# Editing a nanobody against bacterial immunity protein 27

A loop tryptophan stands out in the binding site on immunity protein 27, part of a bacterial polymorphic toxin system, where the starting nanobody (VHH) gathered framework and CDR2 side chains around its ring. All structures and binding effects here are model predictions, and experiments might show otherwise.

Target sequence: MKLKSEETKLIGNWIFDNEKIITDPVSERINYLIKNYLIKIKTDESGWDILYQDIEDKRYWELIFSQSNLQGGGPPSLLSIDETIAKKKYNILNK

Starting nanobody: DVQLQASGGGSVQAGGSLRLSCVASQNINSKYDMGWYRQVPGSQRERVALIFGDIEIQAGSVEGRFTISRDNAKNSIYLQMNNLKPEDSAVYYCRAEGSKSYWGQGTQVTVSS

Computed backbone of the complex, before any changes:
């Protein structure tokens, strides 16, 4: 559901069962949060990393994909990011 | 196994448009990450677009020009490519992404100046 104050990362994993890709619960939760709860702020210059903000506690979170644009890309991760680092990485000037 | 068939490539003048299609042999519902990659000879494949659930992501180099979409009823994904540039020339591949990946056969896109 909502992100708890003690959570700092959600790491998706791809699960494979008998040649079928099955739902990864963490990846589903990430998708739910970015669709229904978190507010999209900005993408980075590569287009692959996306900054979100939790409206309730104002923490910043970034969506990244392991091995992003290289051969084999990876599952999603949603990671808490420090405000100062987020502003620099995503080129955010004023609040 | 998932079989993927990409099509829609061809030759086009710079500034033109193409629409790539990728059809899967079975249901590729919202559980798969679906993507488009491209490869120039001698280079690694480069991801240009991804659908993760309901989220559509494009590489910064094609932002505003390429749009990925999915039609789950047709087990298909698409890549709309507008304002094409010579550097977009490559073999384009679709991919169903998971711990085991499935790749389509490539479709050639050639953009002449």
């Amino acid at each position: 559901m909502k992100l708890k104050s003690e959570e700092t990362k959600l790491i998706g994993n791809w699960i494979f069962d008998n040649e079928k890709i099955i739902t990864d619960p963490v990846s589903e939760r990430i998708n739910y949060l970015i669709k229904n709860y978190l507010i999209k702020i900005k993408t980075d210059e590569s287009g692959w990393d996306i900054l979100y903000q939790d409206i309730e506690d104002k923490r910043y979170w970034e969506l990244i994909f392991s091995q992003s644009n290289l051969q084999g890309g990876g599952p999603p991760s949603l990671l808490s990011i420090d405000e100062t680092i987020a502003k620099k990485k995503y080129n955010i000037l004023n609040k | 196994d998932v079989q993927l068939q990409a099509s829609g490539g061809g030759s086009v003048q710079a500034g033109g448009s193409l629409r790539l299609s990728c059809v899967a042999s079975q249901n590729i519902n919202s559980k798969y990450d679906m993507g488009w990659y491209r490869q120039v000879p001698g280079s690694q494949r480069e991801r240009v677009a991804l659908i993760f659930g309901d989220i559509e992501i494009q590489a910064g180099s094609v932002e505003g020009r390429f749009t990925i979409s999915r039609d789950n009823a047709k087990n298909s994904i698409y890549l709309q490519m507008n304002n094409l540039k010579p550097e977009d020339s490559a073999v384009y591949y679709c991919r169903a992404e998971g711990s085991k990946s499935y790749w389509g056969q490539g479709t050639q896109v050639t953009v002449s100046s």

Residues are numbered sequentially along each chain, with no antibody numbering scheme. Each round edited the running best and was compared with it.

## Round 1: p.Gly53Tyr

Provided p.Gly53Tyr was present, the binder's predicted hold on the target stayed about the same. Gly53 in CDR2 had only grazed the target's helical Asn31, whereas tyrosine lay against it, and binder Asp33 gained contact with target Trp14. The added surface brought no clear benefit, and the edit was not kept.

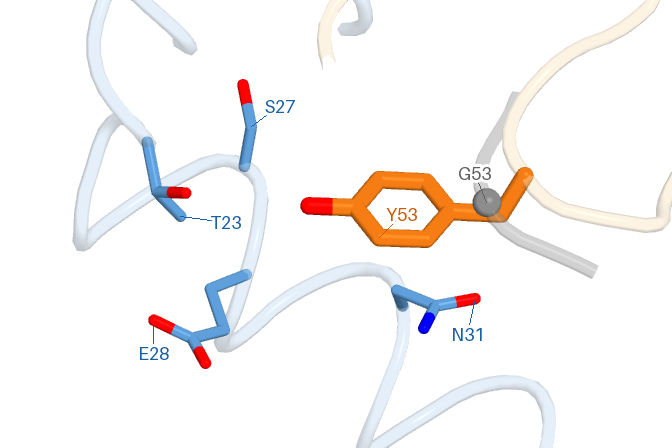
p.Gly53Tyr beside target Ser27, Glu28 and Asn31, with the old side chain gray, the new one orange and target residues blue. Here and below, any dashes link polar atoms that lie close in one sampled model; the discussion ignores those that don't recur across predictions.

## Round 2: p.Leu50Tyr/p.Glu97Tyr/p.Lys100Gln

The mutant p.Leu50Tyr/p.Glu97Tyr/p.Lys100Gln showed diminished predicted binding and could not be placed reliably on the target. Leu50 in CDR2 had rested on target Trp48 and Phe65, while Glu97 and Lys100 in CDR3 had met target Trp14 and Phe16, respectively. The bulky tyrosines may have crowded these aromatic surfaces, but no single edit could be blamed. The set was dropped.

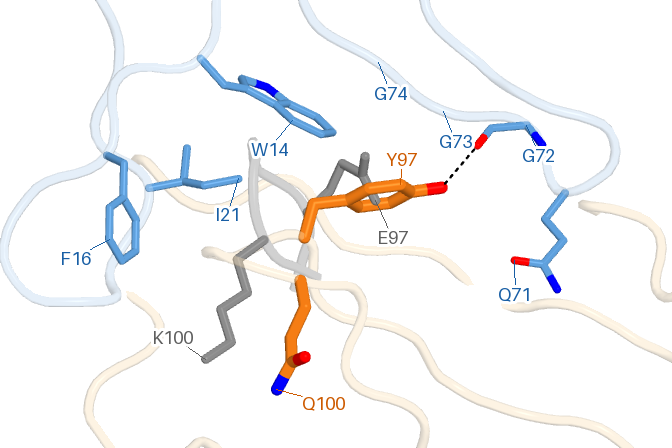
p.Glu97Tyr and p.Lys100Gln near target Trp14, Phe16 and Gln71 to Gly74.

## Round 3: p.Lys31Asn/p.Gly53Phe/p.Ile57Leu

As a variant of the running best, p.Lys31Asn/p.Gly53Phe/p.Ile57Leu was predicted to be a stronger binder. Asn31 in CDR1, like the lysine, only brushed the target. Phe53 spread over target Glu28 and Asn31, and Leu57 in CDR2 kept isoleucine's hydrophobic partners, target Trp48, Ile50 and Phe65.

Framework residues Tyr37, Gln44 and Arg47 gained contacts along the target loop from Gln67 to Gly72, while binder Phe52 lost target Ile30, Asn31 and Ile34. This suggested a small shift of the whole binder, which could not be credited to any one edit. All three were carried forward.

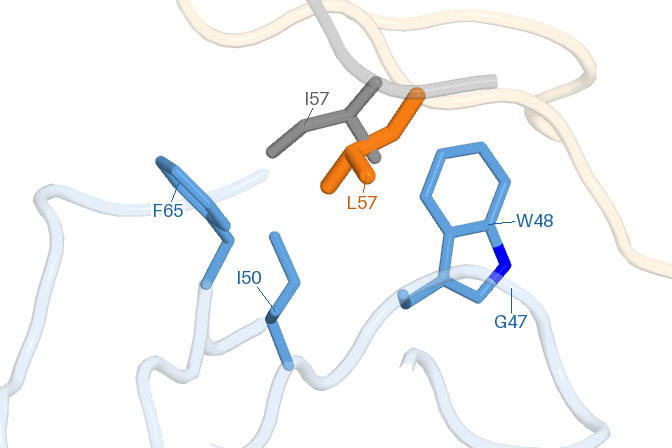
p.Ile57Leu among target Trp48, Ile50 and Phe65.

## Round 4: p.Asp54Ile

Under p.Asp54Ile, computed affinity for the target went down. Asp54 in CDR2 had formed a salt bridge with the target's helical Lys35. Isoleucine leaned on target Ile34 and Lys35 but could not pair with the charge, and binder Gln44, Arg47 and Arg95 lost their loop contacts. Hydrophobic contact seemed a poor substitute for the ion pair, so Asp54 stayed.

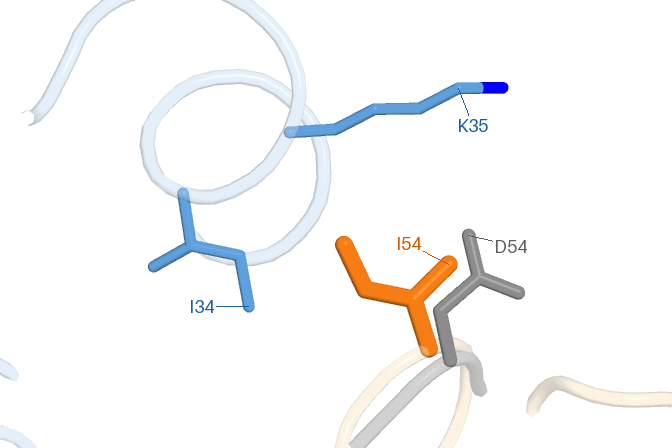
p.Asp54Ile facing target Ile34 and Lys35.

## Round 5: p.Asn31Asp/p.Ile55Phe/p.Tyr102Phe

With p.Asn31Asp/p.Ile55Phe/p.Tyr102Phe present, the modelled hold loosened sharply, and no dependable pose emerged. Binder Asn31 had skimmed target Ile21, and Tyr102 in CDR3 had made no steady contact. Ile55 in CDR2 had sat against target Ile34, where a rigid ring might not have fitted, although the new charge at 31 could also have mattered. None of the edits was retained.

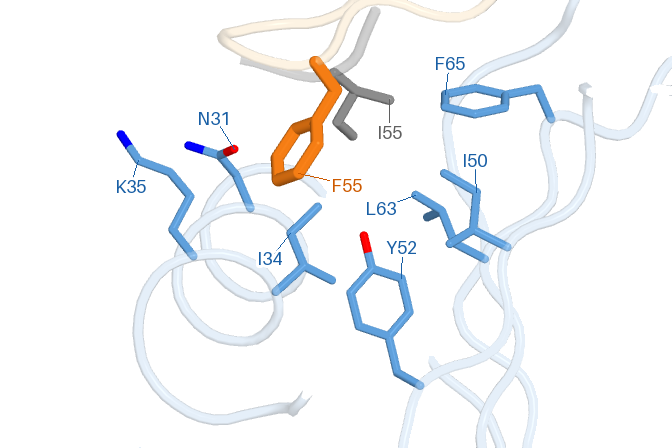
p.Ile55Phe near target Ile34, Ile50, Leu63 and Phe65.

## Round 6: p.Glu97Asp

In the mutant p.Glu97Asp, predicted binding was essentially preserved. The shorter side chain kept both the negative charge and the contact with target Trp14, so its exact reach appeared to matter little. The running best was unchanged.

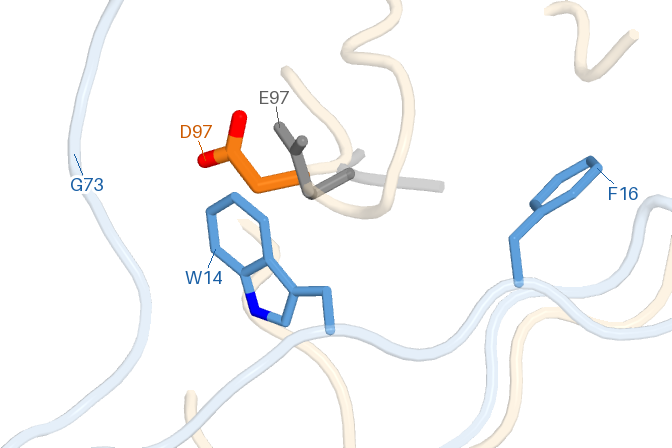
p.Glu97Asp near target Trp14, Phe16 and Gly73.

## Round 7: p.Arg95Glu

As a variant of the running best, p.Arg95Glu was predicted to bind about equally well. Arg95 in CDR3 had hydrogen-bonded to the backbone of target Gln71 and touched Gly72. Glutamate made only glancing contact with target Gly72 and Gly73, and binder Gln44 lost target Leu70. Tolerance of a charge reversal suggested that these contacts contributed little. The edit was not adopted.

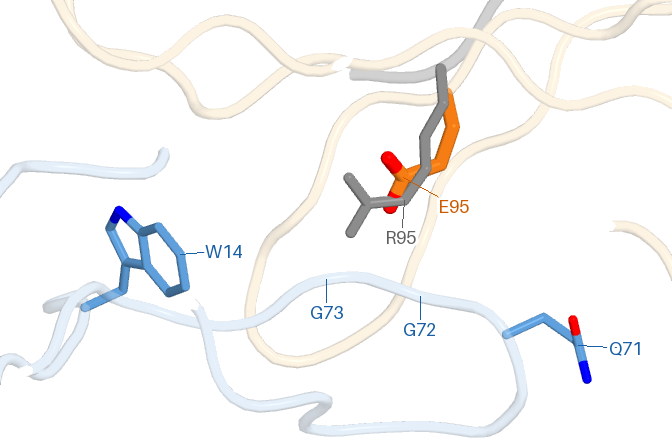
p.Arg95Glu beside target Gln71, Gly72 and Gly73.

## Round 8: p.Leu57Ala

Under p.Leu57Ala, predicted affinity fell. Leucine had spanned target Trp48, Ile50 and Phe65, but alanine's methyl group reached only Trp48, probably leaving the hydrophobic patch underfilled. The framework contacts gained in round 3 also disappeared. A new backbone hydrogen bond from binder Asp54 to target Asn31 did not compensate, and Leu57 was retained.

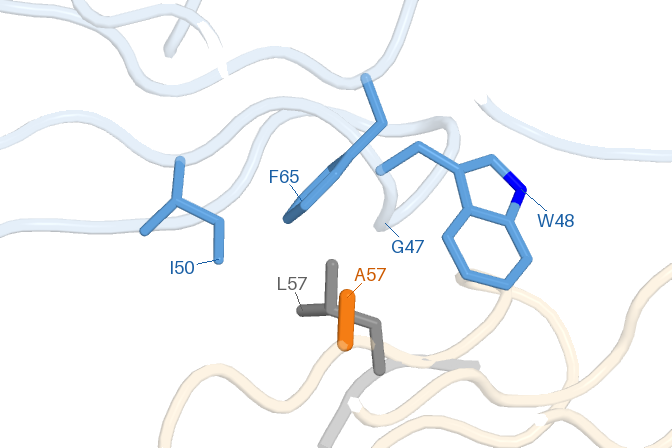
p.Leu57Ala against target Trp48, Ile50 and Phe65.

## Round 9: p.Ser99Pro

Provided p.Ser99Pro was present, the binder's hold was predicted to tighten. Ser99 in CDR3 had scarcely reached target Phe16, while proline nestled against Trp14, Phe16 and Ile21. Its nonpolar ring plausibly suited these aromatic and aliphatic neighbors, and may also have stiffened the loop.

Binder Asp54 gained hydrogen bonds to target Asn31, and binder Asp33 reached target Gly73, though Arg47 and Arg95 gave up loop contacts. The edit joined the running best.

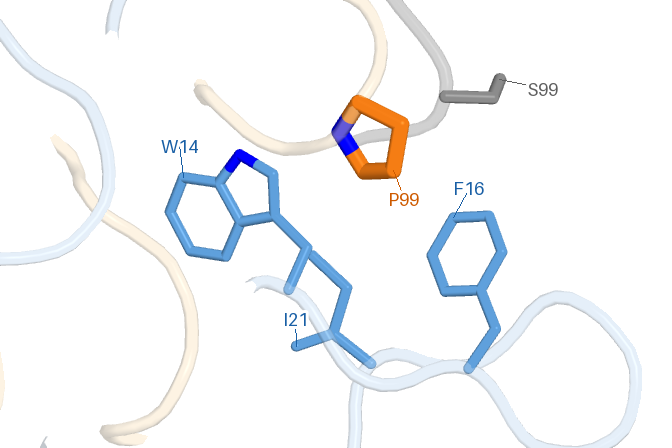
p.Ser99Pro with target Trp14, Phe16 and Ile21, the old binder laid onto the new pose.

## Round 10: p.Asn31Leu/p.Asp54Asn/p.Glu97Thr

For the mutant p.Asn31Leu/p.Asp54Asn/p.Glu97Thr, computed binding was diminished. Binder Leu31 still lay along target Ile21, Ile22 and Thr23 but lacked asparagine's hydrogen bond to Thr23. Thr97 kept the contact with target Trp14. Neutral Asn54 lost both the salt bridge to target Lys35 and the hydrogen bonds to target Asn31. That loss was a likely cause, given round 4, but was not isolated here. The set was discarded.

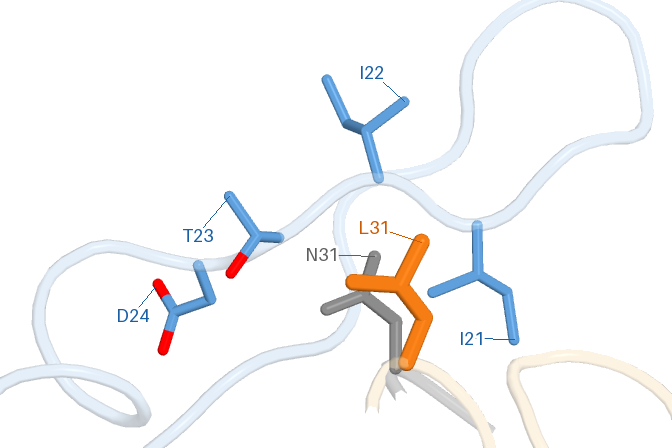
p.Asn31Leu along target Ile21, Ile22, Thr23 and Asp24.

## Round 11: p.Asp54Arg/p.Arg95Asn/p.Gly98Glu

As a variant of the running best, p.Asp54Arg/p.Arg95Asn/p.Gly98Glu was a far weaker binder in the prediction, with no trustworthy placement. The edits put a positive charge where Asp54 had paired with target Lys35, replaced an arginine that had hydrogen-bonded to target Ser68, and added an acid in CDR3 near target Trp14 and Ile21. This round alone could not separate their effects, and none was kept.

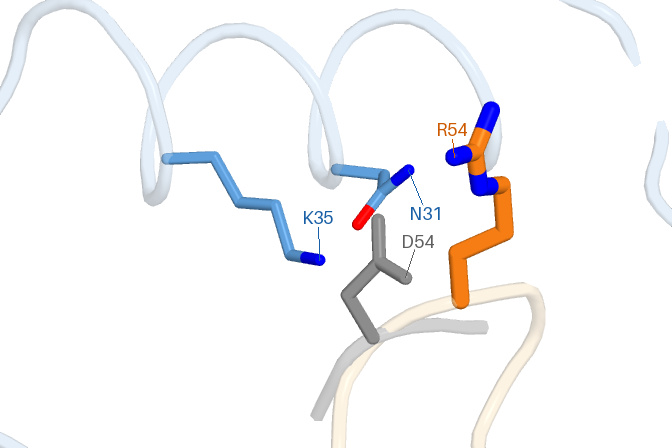
p.Asp54Arg near target Asn31 and Lys35.

## Round 12: p.Asp54Arg

Under p.Asp54Arg alone, predicted affinity dropped steeply, and the pose was again uncertain. This edit was therefore enough to produce a decline like that of round 11. A long cation in place of aspartate would probably repel target Lys35 and disturb the hydrogen bonds to target Asn31. Asp54 remained.

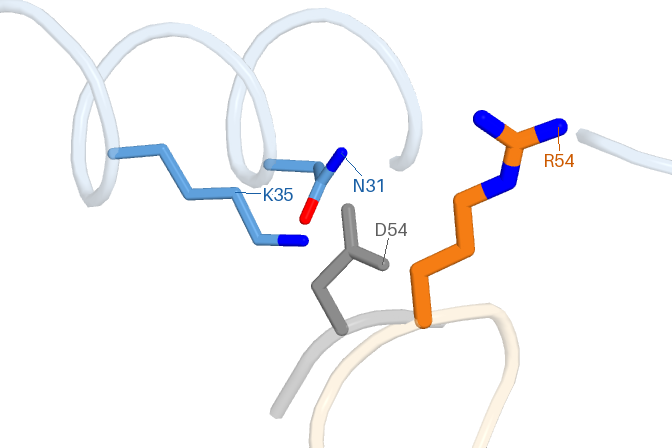
The single edit p.Asp54Arg beside target Asn31 and Lys35.

## Round 13: p.Leu50Thr

With p.Leu50Thr present, the predicted hold was about unchanged. Leucine had touched target Phe65, whereas the smaller threonine merely grazed Trp48. Position 50 thus seemed to contribute less than position 57, which faced the same aromatic residues. The edit was not carried forward.

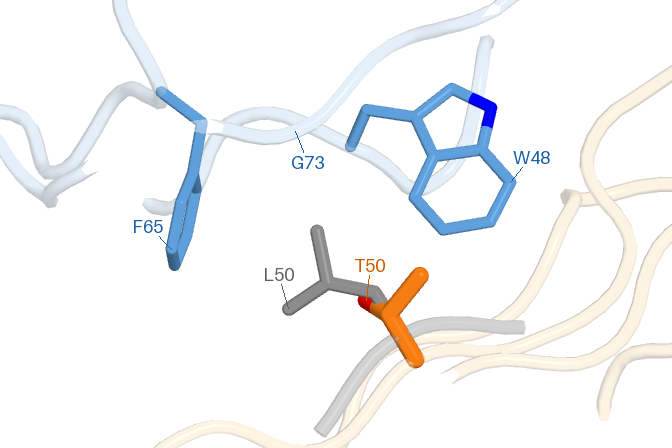
p.Leu50Thr near target Trp48, Phe65 and Gly73.

## Round 14: p.Phe52Trp

The mutant p.Phe52Trp showed enhanced predicted binding. Phe52 in CDR2 had contacted target Trp14, Ser27, Phe65 and Pro76. Tryptophan gave up Trp14, kept the others and reached Ile30 and Asn31 on the target helix, so the larger ring probably filled the space between helix and loops better.

Binder Arg47 regained target Gln67, and binder Leu50 regained target Trp48. Some contacts were lost, including Asp54's backbone hydrogen bond to target Asn31. The edit was kept.

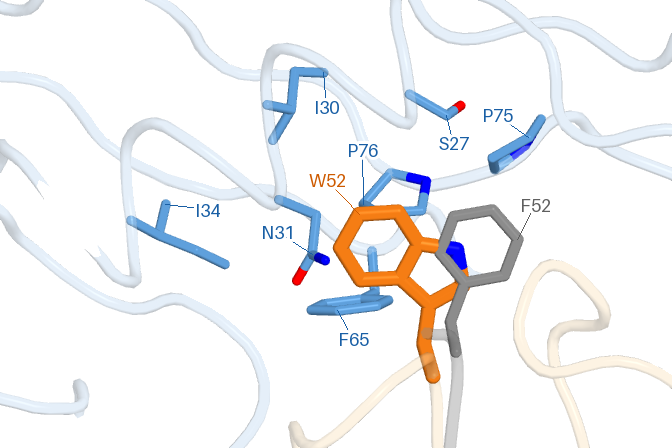
p.Phe52Trp among target Ser27, Ile30, Asn31, Phe65 and Pro76.

## Round 15: p.Asn29Leu/p.Arg95Gln/p.Glu97Ala

As a variant of the running best, p.Asn29Leu/p.Arg95Gln/p.Glu97Ala was expected to be about equally effective. Leu29 in CDR1 stayed at the fringe, and Gln95 settled against target Gly72. Ala97 touched target Trp14 and Gly73 but lost glutamate's hydrogen bond to the Gly73 backbone.

Binder Ser101 gained a hydrogen bond to the backbone of target Gln71, while binder Gly98 lost its bond to target Trp14. The gains and losses may have cancelled, and the running best stood.

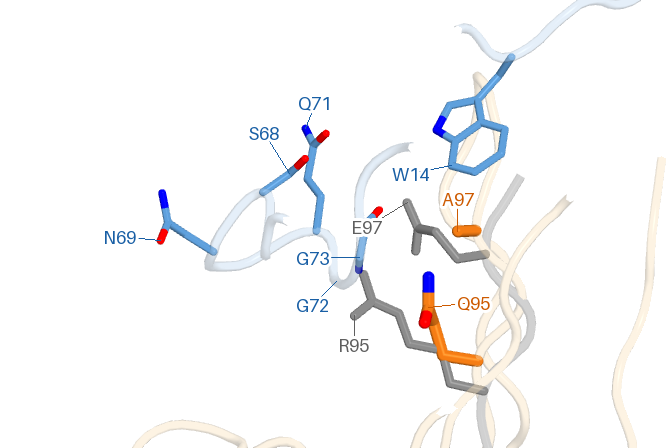
p.Glu97Ala and p.Arg95Gln near target Trp14, Gln71, Gly72 and Gly73.

## Round 16: p.Arg95Lys

Under p.Arg95Lys, computed affinity held roughly steady. Arginine had by then only brushed target Ser68, Gln71 and Gly72, and lysine lay just as loosely near Ser68 and Asn69. As in round 7, the position appeared undemanding. Arg95 stayed.

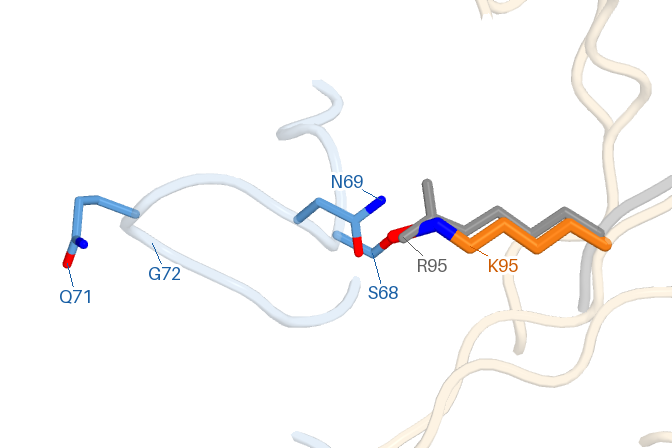
p.Arg95Lys beside target Ser68, Asn69, Gln71 and Gly72.

## Round 17: p.Asp33Ile

Provided p.Asp33Ile was present, the modelled hold tightened. Asp33 in CDR1 had touched only target Trp14, while isoleucine also engaged Phe65 and Pro76. A branched hydrocarbon presumably suited these nonpolar rings better than a carboxylate, which is costly to shield from water.

Binder Asn29 gained a hydrogen bond to the backbone of target Ile22, and binder Asn31 formed bonds to target Trp14 and Glu28. In exchange, binder Trp52, Gly98 and Pro99 lost contacts with target Asn31, Trp14 and Ile21, respectively. The edit was carried forward.

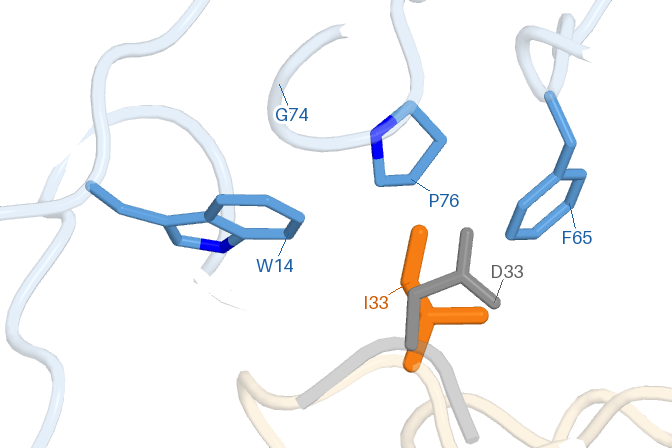
p.Asp33Ile among target Trp14, Phe65 and Pro76.

## Round 18: p.Asp54Glu/p.Leu57Ala/p.Gly98Leu

In the mutant p.Asp54Glu/p.Leu57Ala/p.Gly98Leu, predicted binding was diminished. Glu54 kept the negative charge but lost the salt bridge to target Lys35, and Ala57 again reached only target Trp48. Leu98 added contact with target Ile21, while the CDR1 hydrogen bonds to target Ile22 and Trp14 disappeared. Since p.Leu57Ala had been unfavorable by itself in round 8, the effects of the other edits remained uncertain. The set was not kept.

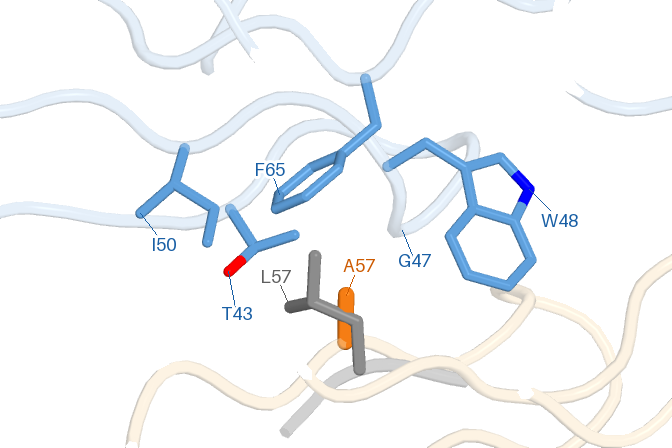
p.Leu57Ala near target Thr43, Trp48, Ile50 and Phe65.

## The resulting design

The best design overall came from round 17 and carried p.Lys31Asn/p.Asp33Ile/p.Phe52Trp/p.Gly53Phe/p.Ile57Leu/p.Ser99Pro. It was predicted to bind far better than the starting nanobody, with a confidently modelled interface.

Final sequence: DVQLQASGGGSVQAGGSLRLSCVASQNINSNYIMGWYRQVPGSQRERVALIWFDIELQAGSVEGRFTISRDNAKNSIYLQMNNLKPEDSAVYYCRAEGPKSYWGQGTQVTVSS

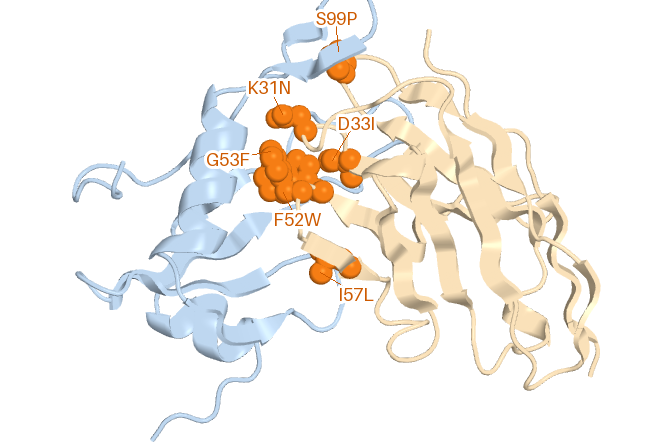
The final complex, with the target pale blue, the binder pale orange and side chains that differ from the start as orange spheres.

## What this target wants from a binder

The predictions favored close nonpolar coverage of the target's aromatic residues. On the binder, that meant a branched hydrophobe at 33 against target Trp14, Phe65 and Pro76, tryptophan at 52 between the helix and Phe65, and proline at 99 against Trp14 and Phe16. Position 57 called for leucine or isoleucine to span target Trp48, Ile50 and Phe65. Asn31 and Phe53 of the binder also made contacts, but their separate value was not established.

The clearest polar preference was aspartate at binder position 54, paired with target Lys35. Every variant that replaced it was predicted to bind more weakly, although asparagine and glutamate were tried only alongside other edits. Positions 95 and 97 tolerated several replacements, and position 50 accepted threonine, all without gain.

The changes to avoid were a positive or hydrophobic side chain at 54 and truncation to alanine at 57. New aromatic rings at 50, 55 and 97 also warranted caution, though they appeared only in combined edits.